Designing a minibinder against trans-resveratrol di-O-methyltransferase

The target is trans-resveratrol di-O-methyltransferase from Lamiales, possibly one domain of it: MSLSSIGIQSTQELLDAQSHVWNHLFNFINSMSMKCVIQLGIPDIIHKHGKPMTLSELTHSLRLTAAKSRSLERLMRIMIHSKFFINVKISQVDETEGYWLTPASHLLLRDEPLSVRPFALAMLDPTLTDPWHHVSEWFKTDGDPTPFVSTHGRTLWEHAGQDPRLNGLFNEGMASDARLAATGY

The starting binder: SELKEFIRVVLDKAVLMYGPEMAYQLLHYFKKQLEAFGVDLDLSDLEEEYGDPEFAEAFPEEFRRYFN

Computed backbone of the complex, before any changes:
Amino acid sequence: MSLSSIGIQSTQELLDAQSHVWNHLFNFINSMSMKCVIQLGIPDIIHKHGKPMTLSELTHSLRLTAAKSRSLERLMRIMIHSKFFINVKISQVDETEGYWLTPASHLLLRDEPLSVRPFALAMLDPTLTDPWHHVSEWFKTDGDPTPFVSTHGRTLWEHAGQDPRLNGLFNEGMASDARLAATGY
Amino acid sequence: SELKEFIRVVLDKAVLMYGPEMAYQLLHYFKKQLEAFGVDLDLSDLEEEYGDPEFAEAFPEEFRRYFN
């Protein structure tokens, strides 16, 4: 079936369709970049710093090499594009910029009573993300009730019951009801 | 609403990937988070579809202790 036979009659319609495919293809980068930023503690580091934080200051706080500082800059560009941070001009004279928090990154702070940090880490754990690699096979294979069982050999709760790390992760991520989160403020 | 539809999609994916008991837990999480934010969003249709008490009873005893 040709593209013209499904109603695509202009370069712009084709580009829009391709952009749609690309957006779906690269969506996982946003989740993984957020996870990385959380694991590095970047929201908490900037928050504790109390003012816009330069790349150099953040690199030092993270104890990163010069080579990794360039990679950190690329990570922060992804996070700025997804509106977890902003660049703020520190000085009009030398054009130095620093990273600052947005409401979204405030929700990733350890000490924020409404923090989404534990939930994000639980939902993005490989235990939950690995089964997605096997969904197509699961559809073609009989016997297992979910892709999770196909991947791990047991149900989620059986698996968590046998792995204290995972049990603790899910309890922290989903265990706090709103009352517990509010008290932890 | 856009937020409610987002939650429904997440719950459907949870049923597909992990089973209905996980969708029950996620619904409970979203309810608590919305209440904590002071958001008055009517989730009664989602509770009817994903909040079946049968799925709560299937929840492992270890998890129930921490959540209830």
């Amino acid at each position: 079936m040709s593209l013209s036979s499904i109603g695509i009659q202009s370069t712009q319609e084709l580009l829009d369709a391709q952009s749609h495919v690309w957006n779906h293809l690269f969506n996982f980068i946003n989740s993984m970049s957020m996870k990385c930023v959380i694991q590095l503690g970047i929201p908490d580091i900037i928050h504790k710093h109390g003012k816009p934080m330069t790349l150099s200051e953040l690199t030092h706080s993270l104890r990163l090499t010069a080579a990794k500082s360039r990679s950190l800059e690329r990570l922060m560009r992804i996070m700025i594009h997804s509106k977890f941070f902003i660049n703020v001009k520190i000085s009009q004279v030398d054009e130095t910029e620093g990273y600052w928090l947005t409401p979204a990154s405030h929700l990733l702070l350890r000490d924020e009573p409404l923090s989404v940090r534990p939930f994000a880490l639980a939902m993005l754990d490989p235990t939950l993300t690995d089964p997605w690699h096997h969904v197509s096979e699961w559809f073609k294979t009989d016997g297992d009730p979910t892709p999770f069982v196909s991947t791990h050999g047991r149900t989620l709760w059986e698996h968590a019951g046998q792995d204290p790390r995972l049990n603790g992760l899910f309890n922290e991520g989903m265990a706090s009801d709103a009352r517990l989160a509010a008290t932890g403020y | 609403s856009e937020l409610k539809e987002f939650i429904r999609v997440v719950l459907d994916k949870a049923v597909l990937m992990y089973g209905p008991e996980m969708a029950y837990q996620l619904l409970h999480y979203f309810k608590k988070q919305l209440e904590a934010f002071g958001v008055d969003l009517d989730l009664s249709d989602l509770e009817e579809e994903y909040g079946d008490p049968e799925f709560a009873e299937a929840f492992p005893e270890e998890f129930r202790r921490y959540f209830n």

All structures and binding changes here come from computer predictions, not measurements.

1. Q: How does a binder with arginine in place of Lys32 and alanine in place of Pro60 fare against the starting design?

A: About equally, by prediction, so the starting design stays. The binder shifts: its residue 32 moves from target Asp177 to Ala175, and residue 60 from target Trp157 to Tyr185.

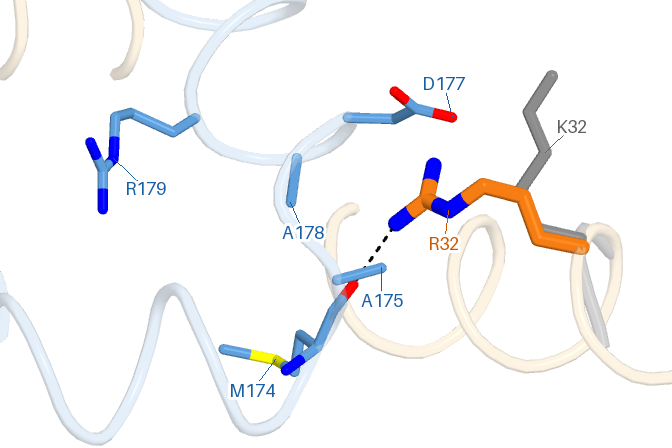
Arginine (orange) in place of Lys32 (gray), with target residues including Ala175 and Asp177 in blue. The close-ups each come from a single predicted structure, whose polar contacts are dashed; a bond that most other predictions lack is treated as absent in the text.

2. Q: What is the outcome of leucine in place of Gly19 and tyrosine in place of Phe63?

A: A predicted reduction in binding, so neither is kept. Binder Phe63 originally lies against target Trp157, Phe170 and Asn171. The mutant cannot be placed reliably, leaving the cause unclear.

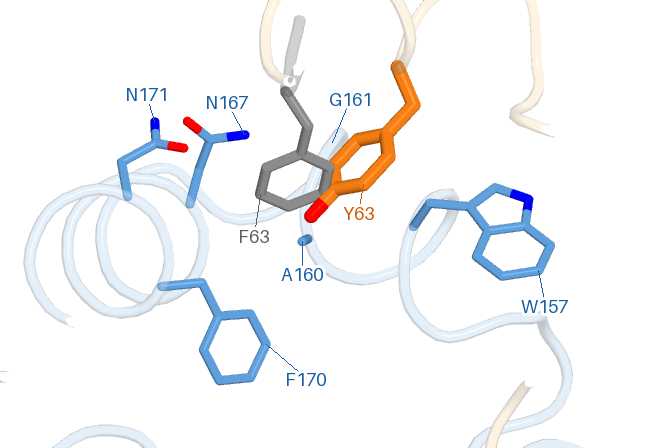
Tyrosine in place of Phe63, overlaid on the earlier pose, with target Trp157, Phe170 and Asn171.

3. Q: Do aspartate in place of Tyr29 and serine in place of Pro60 reduce affinity?

A: Yes, predicted affinity falls sharply, and both are dropped. Binder Tyr29 rests on target Phe119 and Met174, a greasy surface that may disfavor a charge. The mutant's placement is uncertain, however, and losing proline could also matter.

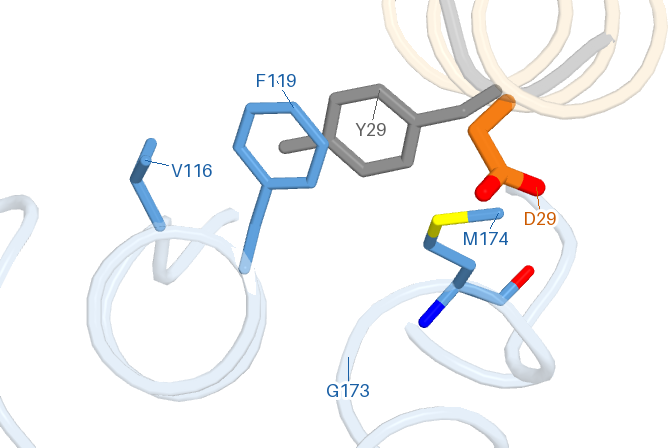
Aspartate in place of Tyr29, overlaid on the earlier pose, with target Phe119 and Met174.

4. Q: Is a mutant with alanine in place of Val15 and phenylalanine in place of Tyr66 worth making for tighter binding?

A: No, it is predicted to bind worse and is set aside. Both positions keep their contacts, so the cause is unclear, though binder Phe37 loses target Leu107.

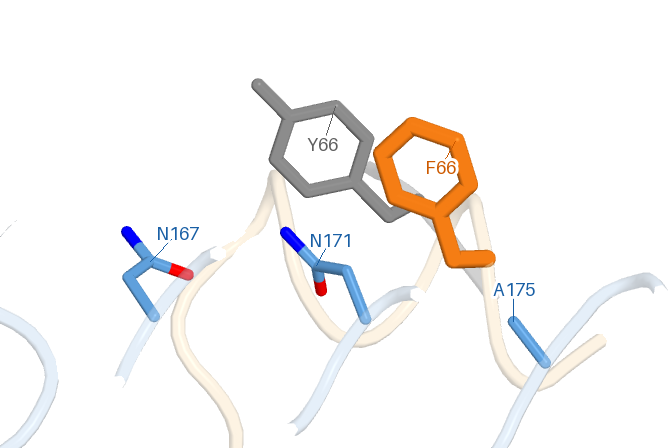
Phenylalanine in place of Tyr66, with target Asn171 and Ala175.

5. Q: How do isoleucine in place of Val15 and arginine in place of Glu62 fare against the best design so far?

A: Predicted binding is similar, and neither is kept. Binder residue 15 still grazes target Thr146, and residue 62 gives up only a marginal contact with target Asn167.

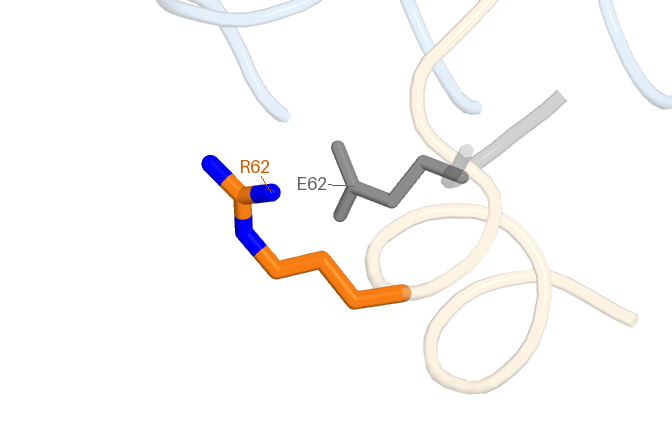
Arginine in place of Glu62, with the old binder overlaid on the new pose.

6. Q: What comes of leucine in place of Phe59?

A: No meaningful shift in computed binding, so phenylalanine stays. The leucine reaches target Trp157 and binder Phe63 adds target Asn167, without evident benefit.

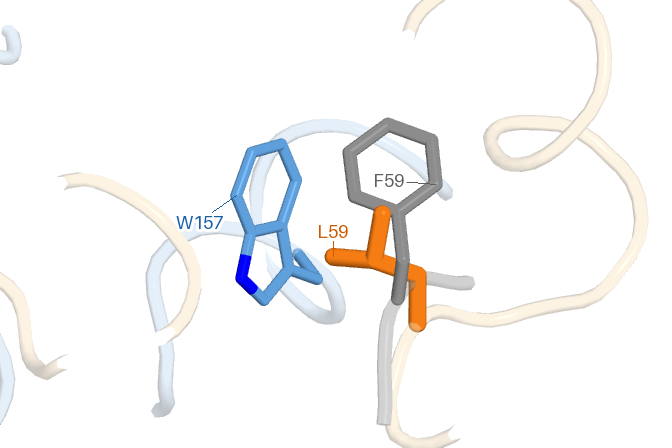
Leucine in place of Phe59, with target Trp157.

7. Q: Do tyrosine in place of Gln25 and valine in place of Phe37 lower affinity?

A: No, they raise predicted affinity, and both carry forward. Binder Gln25 touches only target Met174, whereas tyrosine also lies against Trp157 and Phe170 and hydrogen-bonds to the Phe170 backbone. A ring with a hydroxyl plausibly suits this aromatic patch, outweighing the smaller valine's retreat from target Leu107 and Leu114, though neither substitution is tested alone.

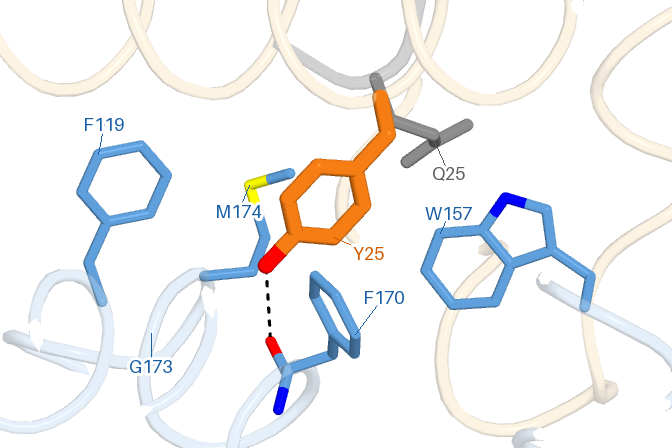
Tyrosine in place of Gln25, with target Trp157, Phe170 and Met174.

8. Q: Is a mutant with alanine in place of Val39 and isoleucine in place of Phe63 worth synthesizing?

A: Likely so: it is predicted to bind tighter and becomes the best design so far. Binder residue 39 makes no lasting contact either way, and isoleucine keeps phenylalanine's partners. Binder Pro60 now settles against target Trp157, Ala160 and Gly161, perhaps because the smaller residue 63 allows a closer fit.

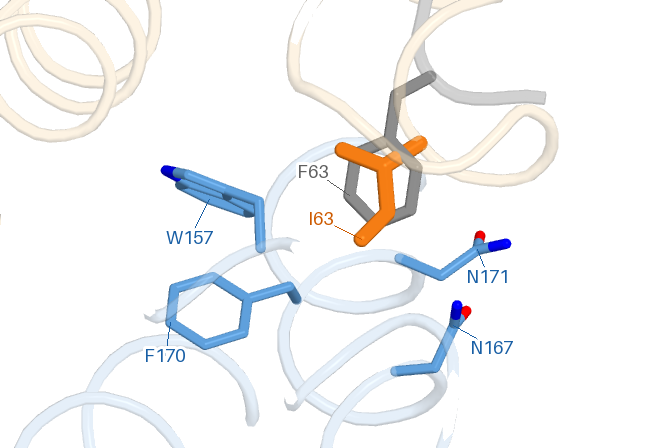
Isoleucine in place of Phe63, with target Trp157, Asn167, Phe170 and Asn171.

9. Q: How do alanine in place of Glu21 and lysine in place of Pro60 fare?

A: Far worse in prediction, and both are dropped. The alanine meets target Trp157, but the lysine loses proline's contacts and the binder shifts. A long, charged side chain may fit poorly where the compact ring sits.

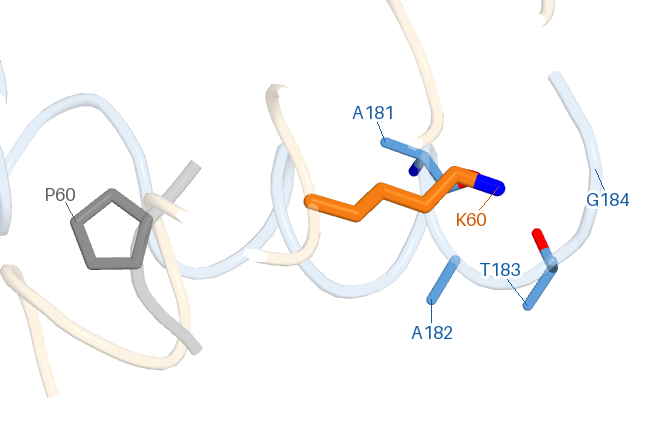
Lysine in place of Pro60, with the old binder overlaid on the new pose, near target Ala181 to Gly184.

10. Q: What is the outcome of valine in place of Ala39 and aspartate in place of Glu62?

A: No meaningful predicted change, so neither is adopted. The aspartate hydrogen-bonds to target Asn167 and Asn171, and binder Lys32 forms a salt bridge with target Asp177. Lost packing at binder Pro60 and Ile63 may offset these gains.

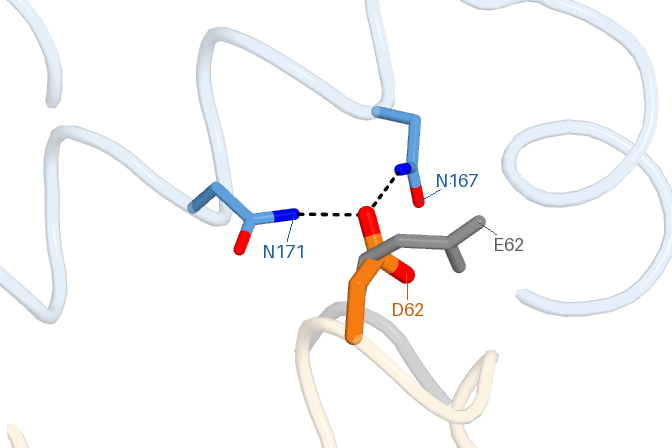
Aspartate in place of Glu62, with target Asn167 and Asn171.

11. Q: Do leucine in place of Val15 and valine in place of Pro60 weaken binding?

A: Yes, a large loss is predicted, and both are discarded. Binder residue 15 still skims target Thr146, but Val60 loses proline's foothold, the pose changes, and binder Met22 and Tyr25 leave target Trp157. Being nonpolar may not be enough at position 60.

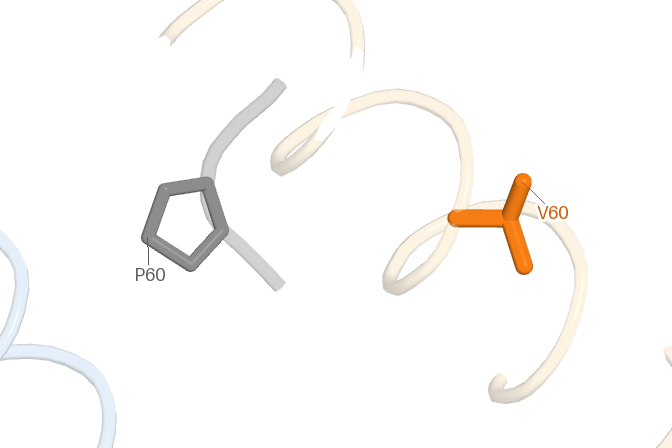
Valine in place of Pro60, with the old binder overlaid on the new pose.

12. Q: Is a mutant with tyrosine in place of Phe59 and arginine in place of Tyr66 worth making?

A: No, it is expected to bind far worse and is dropped. Arginine forfeits tyrosine's hydrogen bond to target Asn171 and its packing against Met174 and Ala175. Binder residues 59 and 60 also leave target Trp157, so either substitution could be responsible.

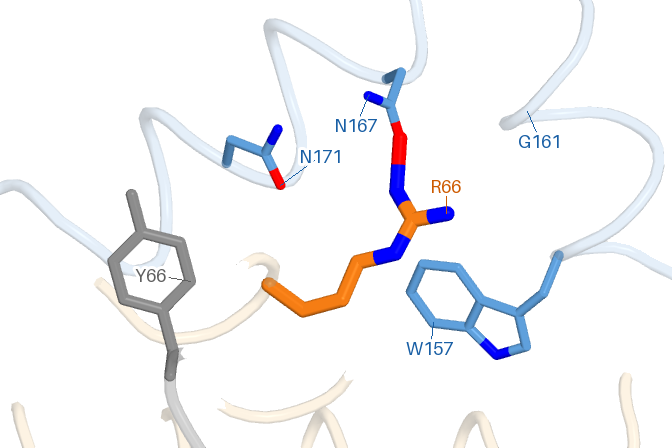
Arginine in place of Tyr66, with the old binder overlaid on the new pose, near target Trp157 and Asn171.

13. Q: How do tryptophan in place of Met22 and leucine in place of Glu62 fare?

A: Modelled binding is much worse, and neither stays. Tryptophan loses methionine's contact with target Met123, while leucine trades a backbone hydrogen bond with target Asn171 for contact with Trp157. The bulky ring may unsettle its neighbors, or leucine may suit this polar spot poorly.

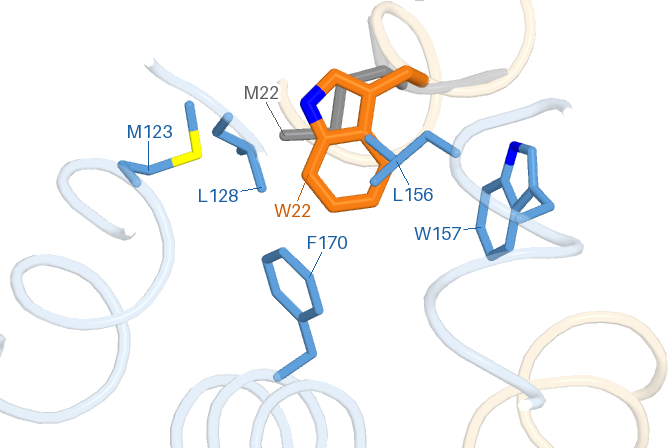
Tryptophan in place of Met22, with target Met123, Leu156, Trp157 and Phe170.

14. Q: What comes of asparagine in place of Glu62?

A: A predicted improvement, which carries forward. A hydrogen bond to target Asn167 replaces the backbone one with Asn171. Aspartate also reaches Asn167, with no net gain in its mutant, so the neutral amide may matter as well as the shorter length.

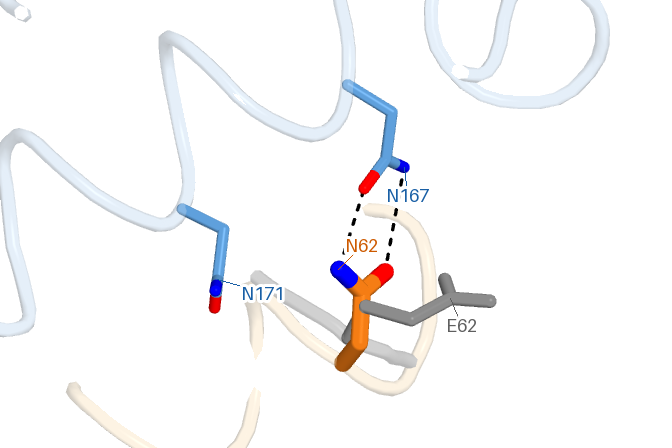
Asparagine in place of Glu62, with target Asn167 and Asn171.

15. Q: Do arginine in place of Gln33 and histidine in place of Tyr66 reduce affinity?

A: No, computed affinity rises, and both are kept. Where glutamine only brushes the target, arginine lies along target Leu114 and hydrogen-bonds to its backbone and to Ser176. Histidine preserves tyrosine's hydrogen bond and packing. The new contacts point to arginine, but its effect is not isolated.

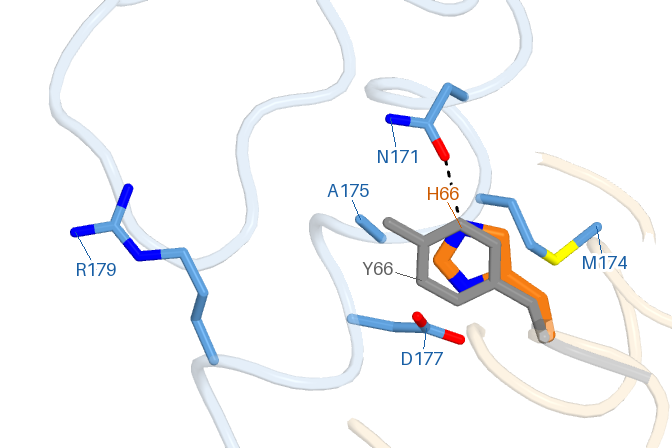
Histidine in place of Tyr66, with target Asn171, Met174 and Ala175.

16. Q: Is a mutant with valine in place of Leu3 and lysine in place of His66 worth synthesizing?

A: No, weaker binding is predicted, and it is set aside. Binder residue 3 stays off the interface. Lysine loses the hydrogen bond to target Asn171, and binder Arg33 loses its bond to target Ser176, which may outweigh new contacts by binder Tyr25 and Lys32.

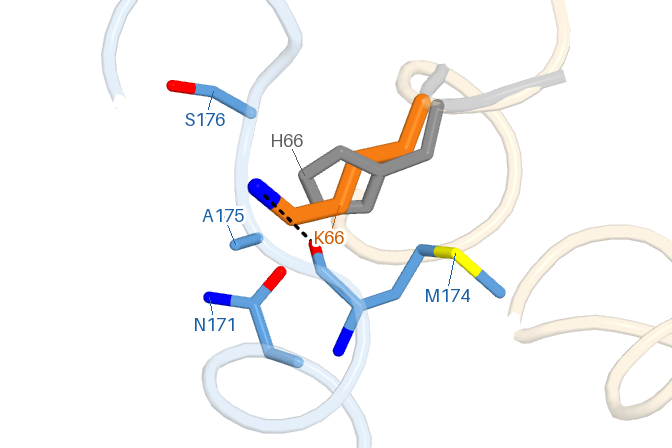
Lysine in place of His66, with target Asn171, Met174 and Ser176.

The best design overall is mutant 15, predicted to bind far better than the start, with a confidently modelled interface. It carries Tyr25, Arg33, Val37, Ala39, Asn62, Ile63 and His66: SELKEFIRVVLDKAVLMYGPEMAYYLLHYFKKRLEAVGADLDLSDLEEEYGDPEFAEAFPENIRRHFN

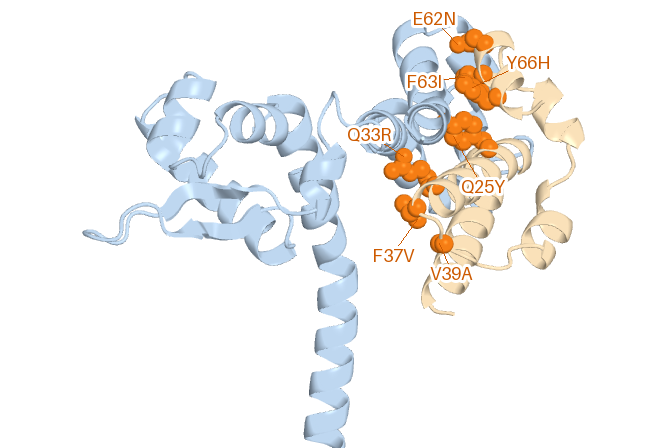
The final complex, with the target pale blue, the binder pale orange and side chains that differ from the start as orange spheres.

Q: What does this target want from a binder?

A: The predictions favor a nonpolar core edged with hydrogen bonds. Binder Leu16, Met17 and Tyr18, never varied, cover the target surface around Trp132, Trp138 and Phe148. Around target Trp157 and Phe170, the favored binder residues are a flexible Met22, an aromatic Tyr25, a compact Pro60 and a branched Ile63. At the edges, they are a long hydrogen-bond donor at 33, a short neutral amide at 62 and a hydrogen-bonding ring at 66.

The predictions argue against tryptophan at binder position 22, aspartate at 29, and arginine, lysine or phenylalanine at 66. Serine, lysine and valine at 60 all accompany large predicted losses, though alanine is tolerated in the starting design. Each of these warnings comes from paired substitutions, so the blame on any one residue is an inference.